Shaping a minibinder against Arp2/3 complex subunit 5

The target is actin-related protein 2/3 complex subunit 5 from Triparma, part of the complex that nucleates branched actin filaments. The site is a mostly helical surface where nonpolar side chains lie among polar and charged ones.

Target sequence: MSSEEEISAAVNARKGKVAGMLSGDKTSALRVALTDPPVTSKNPDTKAINCNTVGDVITAVGESDIDSVIEKLEMAECDILMKYIYKLLGDTSHSDKSGVMLKWHAKLLKKTGMGSIVRSMTDRKTV

Starting minibinder, 63 residues: SRRLVEEQVVPASEENRRFLSILLGKEPSSKEQRLREGDDELVVYAFERDGKPYYNVRAFKND

A model of the two together, with the target as the first chain:
């Protein structure tokens, strides 16, 4: 069981690693951002750091590349990403990026089905 | 034929209200609202339990 301090350290390290990857392979950056989500953290600030890291990657991906990125994701990664999109859309602080999030949501939904939307709203394993 | 795939009752928090409003294109209400994409359908309605507001969210697959 990871302590809150260990989770925070991992989330901050992941943020830095992803930031260094954004000039290169954005699919790999996204998969790193989706790794080991801080679902057991009790600190909303820690969870928000990783949510913002995911947001940074998906806004950096060009619209013409979204389908190819989604194609390479495993279904478990798609469900985690749906949870992040739910969180990003539900948060007023990201309202200027709602259009990008909706494009990802619609394209991702074609792969996952509507069940993933329902799962993204559950209170279990919240990102 | 229409199959229920997932169902969840969630609190009508500001986060959930905002998410569903954006997704549906209008405010969730006590009347059923539907979002359809191909063979997939999401059905949402608001209700109260013990004076507290909730949403019912159901995913269907139409075969």
């Amino acid at each position: 069981m990871s302590s809150e301090e260990e989770i925070s350290a991992a989330v901050n390290a992941r943020k830095g690693k992803v930031a260094g990857m954004l000039s290169g392979d954005k699919t790999s950056a996204l998969r790193v951002a989706l790794t080991d989500p801080p679902v057991t953290s009790k600190n909303p600030d820690t969870k928000a750091i990783n949510c913002n890291t995911v947001g940074d990657v998906i806004t950096a991906v060009g619209e013409s590349d979204i389908d190819s990125v989604i194609e390479k994701l495993e279904m478990a990664e798609c469900d985690i990403l749906m949870k992040y999109i739910y969180k990003l859309l539900g948060d007023t602080s990201h309202s200027d990026k709602s259009g990008v999030m909706l494009k990802w949501h619609a394209k991702l939904l074609k792969k996952t089905g509507m069940g993933s939307i329902v799962r993204s709203m559950t209170d279990r394993k919240t990102v | 034929s229409r199959r229920l795939v997932e169902e969840q009752v969630v609190p009508a928090s500001e986060e959930n209200r905002r998410f569903l409003s954006i997704l549906l294109g209008k405010e969730p209400s006590s009347k059923e609202q539907r979002l359809r994409e191909g063979d997939d359908e999401l059905v949402v309605y608001a209700f109260e339990r013990d004076g507290k507001p909730y949403y019912n969210v159901r995913a269907f697959k139409n075969d």

At the start, the binder's helix lies against target Y86, L89, G90, I117 and M121, while its strands reach M114, V118 and R119. Throughout, residues numbered 63 or below belong to the binder, and higher numbers belong to the target. All structures and binding effects here are computed predictions, not experimental findings. Each variant is made from the best design so far and compared with it, and its substitutions are carried forward only where stated.

Variant 1. Is the variant with F19->M and E41->K predicted to retain, exceed or fall short of the binding of the best design so far?

Result: It falls far short. Binder F19 rests against target Y86, L89, I117 and M121, whereas methionine reaches only Y86 and M121. Nearby, binder E15 and N16 lose their contacts with Y86. Position 41 only grazes M114 with either side chain, so the missing ring is the likelier cause, though the charge reversal may contribute.

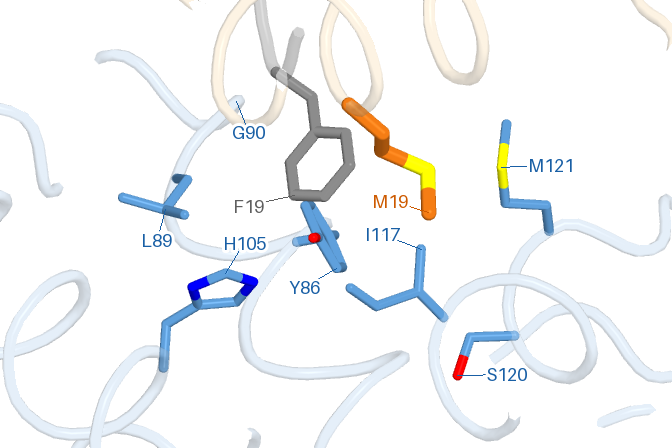
Binder F19->M, with the old side chain gray, the new one orange, and target residues including Y86, L89, I117 and M121 blue. These views use one predicted model apiece and draw its polar contacts as dashes; a bond that most other predictions lack is treated as absent in the text.

Variant 2. True or false: relative to the best design so far, E15->Y, L35->V and D40->V would favor binding?

Result: False; they are predicted to disfavor it strongly. Beforehand, binder E15 lies against target Y86 and G90, while L35 and D40 meet M114 from neighboring strands. The variant cannot be placed reliably on the target, so there are no new contacts to explain the loss.

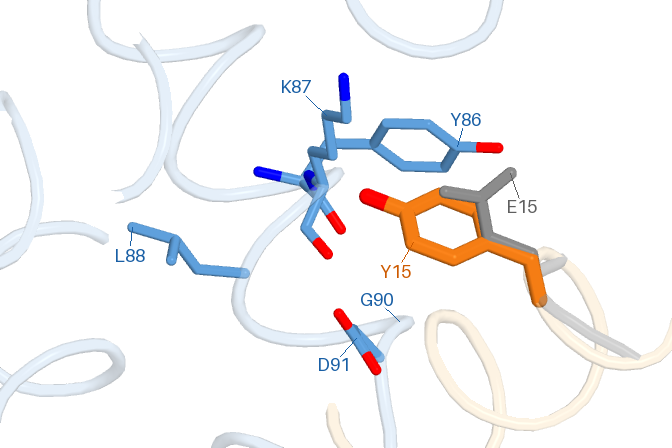
E15->Y near target Y86, K87 and G90, with the variant laid onto the earlier design's pose.

Variant 3. Does the variant with E15->Y, L23->F and V57->L show enhanced predicted affinity?

Result: No, greatly diminished. On the binder's helix, Y15 keeps target Y86 but loses G90, F23 trades I117 for H105, and R18 shifts its hydrogen bond from the backbone of L89 to that of G90. On the fourth strand, L57 adds V118 to its M121 contact. Together, the larger side chains may unseat the helix.

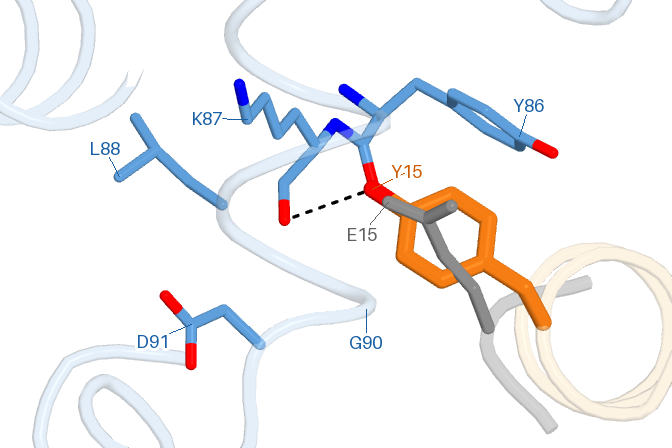
E15->Y beside target Y86, K87 and G90.

Variant 4. Is the variant with V5->I and R18->H predicted to bind more strongly?

Result: No, it appears comparable. Binder position 5, on the first strand, only brushes target G115 either way. Histidine at helix position 18 stays against G90 but gives up arginine's contact with T92 and its hydrogen bond to the L89 backbone, which suggests that these matter little here.

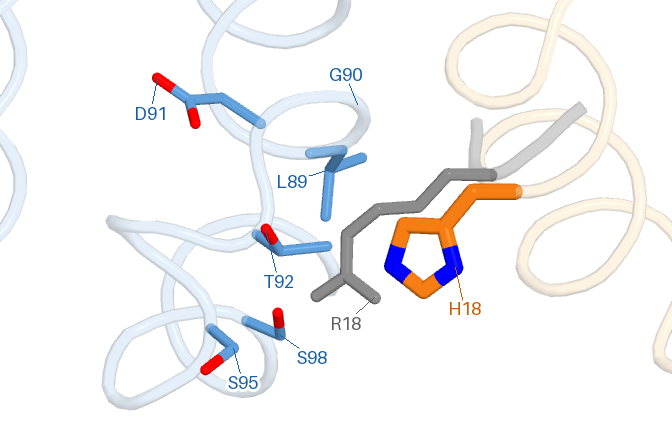
R18->H beside target L89, G90 and T92.

Variant 5. Does the pair N16->R and D40->E improve predicted binding, or is it a liability?

Result: It improves predicted binding, and both substitutions are carried forward. Binder R16 gives up asparagine's hydrogen bond to target Y86, but lies against that ring, bonds to the M121 backbone and forms a salt bridge with D123. On the third strand, E40 keeps M114, adds G113 and hydrogen-bonds to the M114 backbone. Longer reach plausibly helps, but either substitution could be responsible.

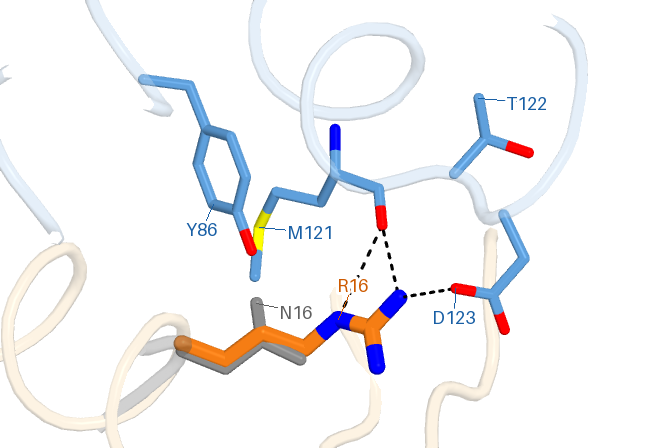
N16->R among target Y86, M121, T122 and D123.

Variant 6. What is the predicted consequence of L23->F, E40->N and L42->I for target engagement?

Result: Probably much weaker engagement. In the best design so far, binder L23 touches target I117, L42 touches M114 and I117, and E40 bonds to the M114 backbone. No dependable bound arrangement emerges for the variant. Reshaping the nonpolar side chains while shortening position 40 may spoil the fit, but that is conjecture.

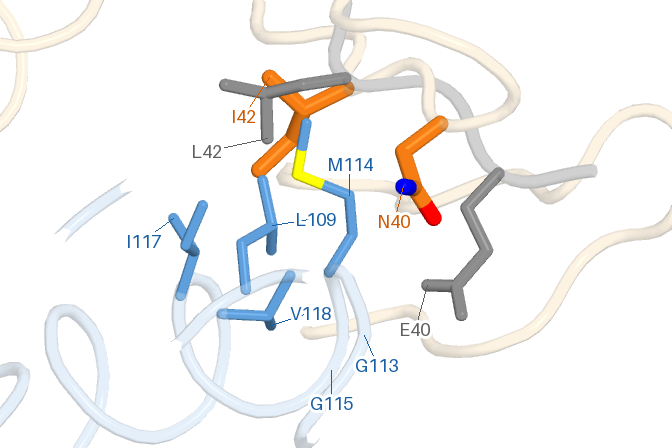
L42->I and E40->N near target G113, M114 and I117.

Variant 7. Is the variant with L35->Y and V57->F expected to retain, exceed or fall short of the binding of the best design so far?

Result: It falls short by a wide margin. Both new rings touch more of the target: Y35 adds H105 and L109 to M114, and F57 adds V118 to M121. However, binder E15 and R16 no longer rest on Y86, nor E6 on R119. Extra bulk on the strands may prop other parts of the interface apart.

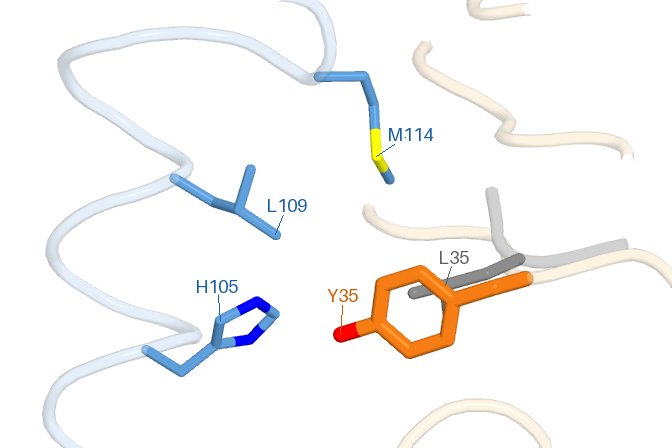
L35->Y beside target H105, L109 and M114.

Variant 8. True or false: F19->Y and I22->L would favor binding to the target?

Result: True, as predicted here, and both are kept. Binder Y19 preserves phenylalanine's contacts and adds a hydrogen bond to target H105, which binder L23 now also touches. One helical turn along, L22 keeps L89 but lets go of L102. The gain could come from the new hydroxyl or from leucine letting the helix settle differently.

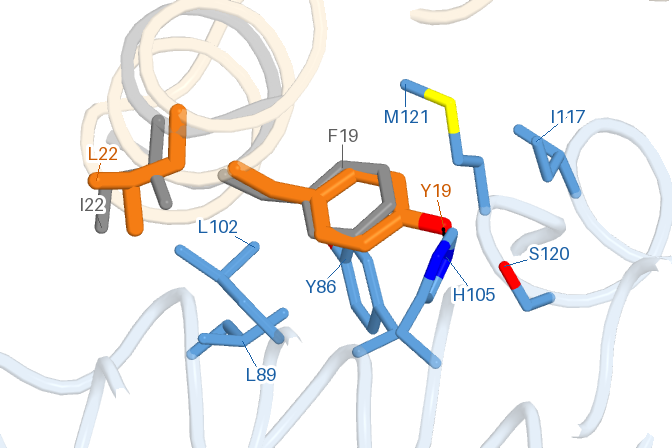
F19->Y and I22->L among target Y86, L89, L102 and H105.

Variant 9. Does the variant with L23->Q, E40->W and V57->Y show enhanced computed affinity?

Result: No, sharply diminished. Binder L23, against target H105 and I117, turns polar, while large rings replace E40 at M114 and V57 at M121. Lost nonpolar contact and crowding are both plausible, but the variant's placement is too uncertain to tell.

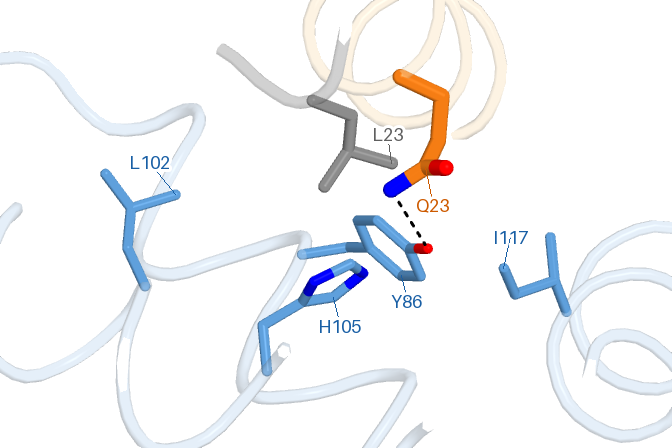
L23->Q near target L102, H105 and I117.

Variant 10. Is the variant with R18->H and L42->A predicted to bind more strongly?

Result: No, it appears comparable. Binder H18 touches target G90 and T92, as arginine does in this design. On the third strand, alanine at 42 keeps M114 but no longer reaches I117, while binder V57 picks up V118. A large side chain at 42 seems dispensable in this setting.

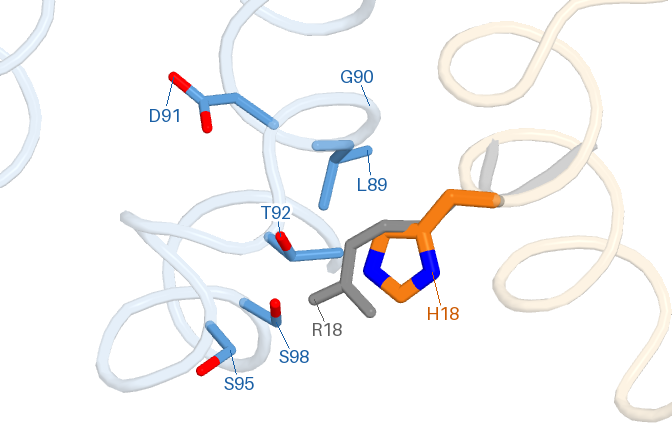
R18->H near target G90, T92 and S98.

Variant 11. Does the pair V5->S and E37->I improve modelled binding, or is it a liability?

Result: It's a predicted liability. Binder position 5 loses its faint touch on target G115. On the second strand, E37 only skims K110 and M114, and isoleucine settles against M114. Elsewhere, hydrogen bonds from binder Q8 to T122 and from E15 to Y86 disappear. Those losses, or the removal of a negative charge near K110, may outweigh the added nonpolar contact.

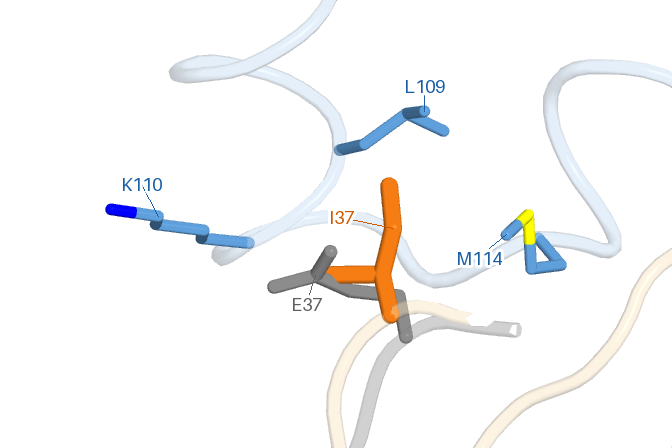
E37->I beside target L109, K110 and M114.

Variant 12. What is the predicted consequence of Q8->D, L23->I and N62->H for target engagement?

Result: Probably stronger engagement, and all three are carried forward. On the first strand, D8 loses glutamine's hydrogen bonds to target T122 and the V118 backbone. Binder I23 keeps H105 and I117, and position 62 makes no lasting contact either way. Elsewhere, binder R18 gains a hydrogen bond to S98 and V57 meets V118. The substituted residues' own contacts do not explain the gain, though a subtle reseating might.

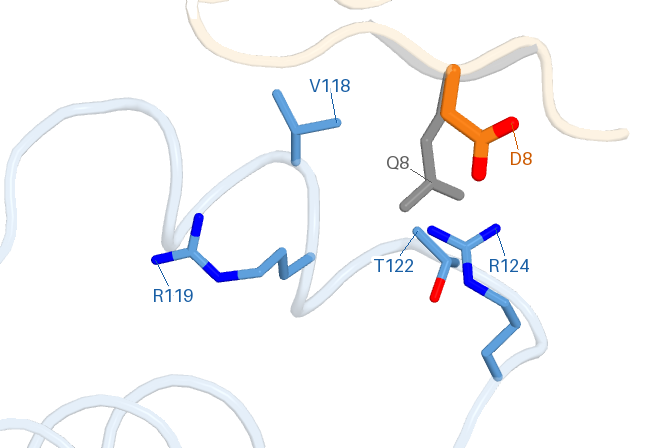
Q8->D near target V118, R119 and T122.

Variant 13. Is the variant with L35->G and E40->Y predicted to retain, exceed or fall short of the binding of the best design so far?

Result: It falls far short. Without a side chain, binder position 35 all but loses target M114. Y40 still covers G113 and M114 but lacks glutamate's hydrogen bond to the backbone. Farther off, binder R18 loses its bonds to L89 and S98. A looser hold on M114 is a likely reason.

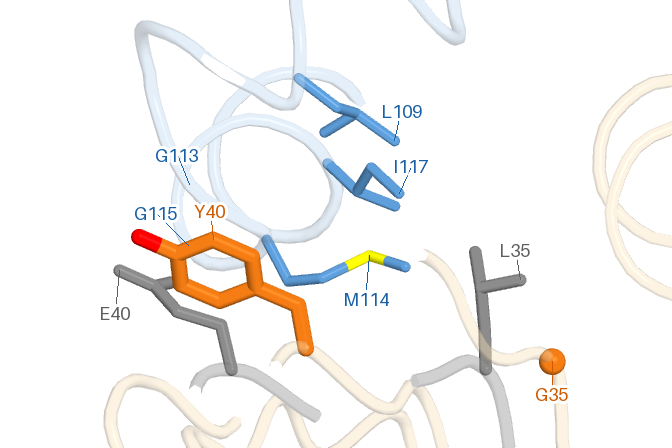
E40->Y and L35->G around target L109, G113 and M114.

Variant 14. True or false: E6->Y, E15->M and R18->N would favor binding to the target?

Result: False; they are expected to disfavor it heavily. On the binder's first strand, Y6 still touches target R119 but cannot form glutamate's salt bridge. M15 gains K87 but loses the hydrogen bond to Y86, and N18 bonds to the G90 backbone in place of L89 and S98. The salt bridge from binder R16 to D123 also goes. Added packing apparently cannot repay these combined polar losses.

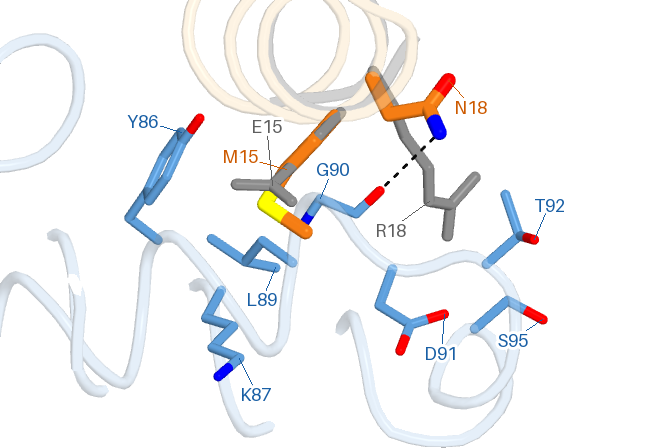
R18->N and E15->M beside target Y86, K87, L89 and G90.

Variant 15. Does the variant with R16->N and Y19->F show enhanced predicted affinity?

Result: No, comparable. Both binder positions return to their starting residues. N16 exchanges arginine's bonds to target D123 and the M121 backbone for a hydrogen bond to Y86, and F19 keeps the ring's contacts without bonding to H105. The lost bonds therefore seem optional. This hints that D40->E and I22->L matter in variants 5 and 8, although neither is tested alone.

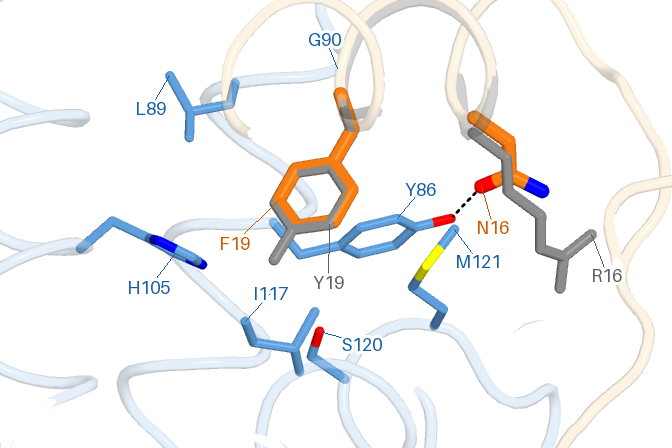
Y19->F and R16->N among target Y86, H105 and M121.

Variant 16. Is the variant with R16->Y and E40->L predicted to bind more strongly?

Result: No, it appears to bind far more weakly. Binder Y16 keeps target Y86 and M121 but loses the salt bridge to D123. L40 touches G113 and M114 without bonding to the backbone, and binder V10 slips off M121. Since variant 15 tolerates losing that salt bridge, suspicion falls on position 40 or on tyrosine's bulk.

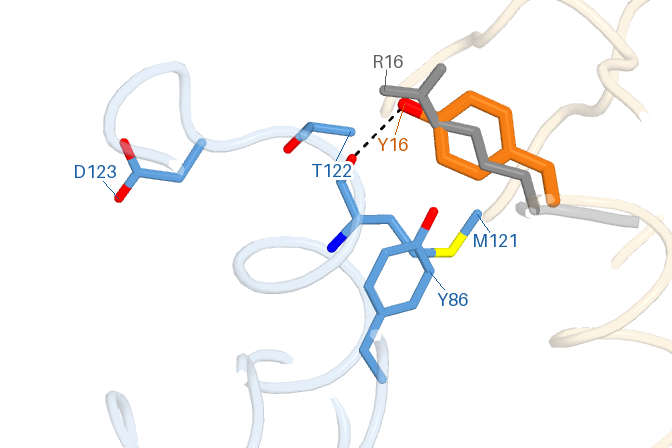
R16->Y beside target Y86, M121 and D123.

Variant 17. Does the pair E37->D and E40->Q improve predicted binding, or is it a liability?

Result: Neither; it's neutral. Binder D37 forms a salt bridge with target K110, which glutamate simply rests against. Q40 keeps glutamate's contacts, including the hydrogen bond to the M114 backbone. Glutamine is as long as glutamate but uncharged, so reach and hydrogen bonding seem to matter more than charge at 40.

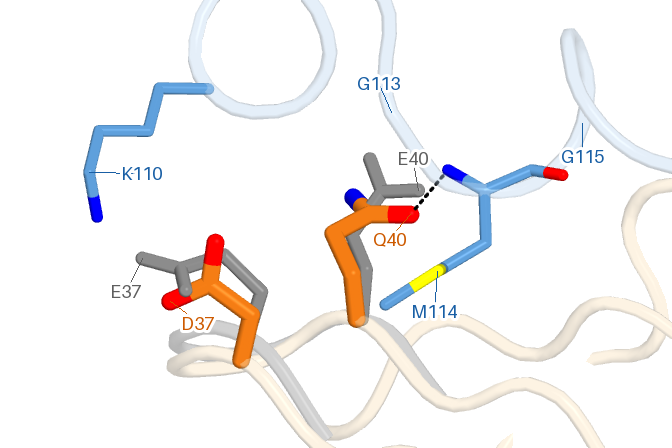
E40->Q and E37->D near target K110, G113 and M114.

Variant 18. What is the predicted consequence of D8->S and Y19->L for target engagement?

Result: Probably much weaker engagement. Binder position 8 stays at the fringe of target V118 and T122. Leucine at 19 keeps Y86 and L89 but loses H105, I117 and M121, while binder E15 and R16 come away from Y86. As in variant 1, the likely problem is that a nonaromatic side chain cannot span this patch.

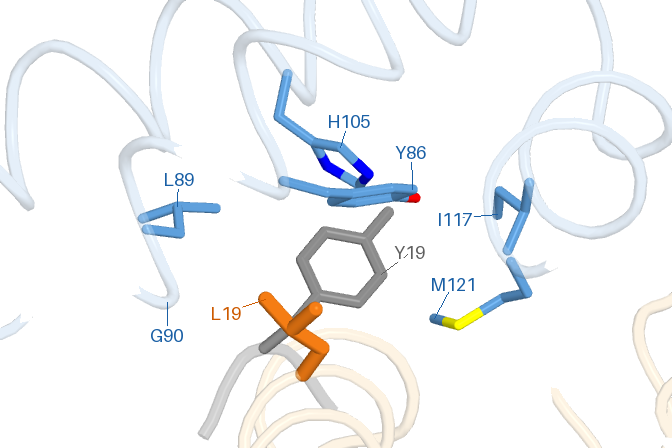
Y19->L among target Y86, L89, H105, I117 and M121.

The best design overall is variant 12, which is predicted to bind far better than the start. It carries Q8->D, N16->R, F19->Y, I22->L, L23->I, D40->E and N62->H.

Final sequence: SRRLVEEDVVPASEERRRYLSLILGKEPSSKEQRLREGDEELVVYAFERDGKPYYNVRAFKHD

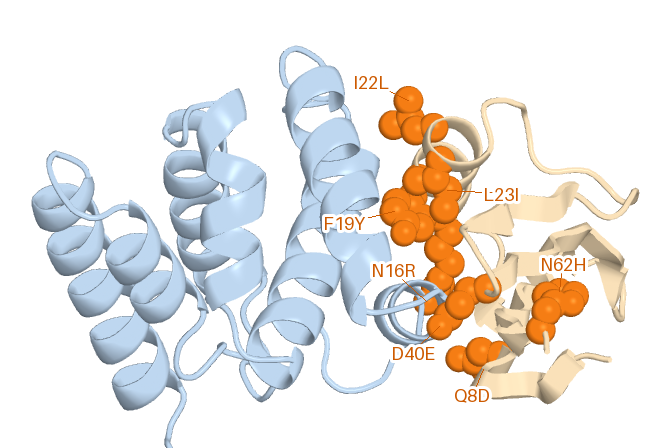
The whole final complex, with the target pale blue, the binder pale orange and the side chains that differ from the start as orange spheres.

Because every variant combines substitutions, the preferences at single positions are inferences. The predictions most consistently favor two features. One is an aromatic ring, phenylalanine or tyrosine, at binder position 19, spanning target Y86, L89, I117 and M121. The other is glutamate or glutamine at binder position 40, long enough to hydrogen-bond to the M114 backbone.

Around these, the favored designs have aliphatic side chains of modest size: leucine at 22 against target L89, isoleucine or leucine at 23 against H105 and I117, leucine at 35 against M114, and valine at 57 against V118 and M121. They also keep binder E6 paired with R119 and E15 against Y86. There appears to be room for arginine or asparagine at 16, histidine at 18, aspartate at 37 and alanine at 42.

The predictions disfavor combinations that remove the ring at 19, put a nonpolar or aromatic residue at 40, enlarge 57, make 23 aromatic or polar, or replace L35, E6 or E15. On this surface, they favor side chains that fit and preserve neighboring contacts over bulkier ones that simply touch more of the target.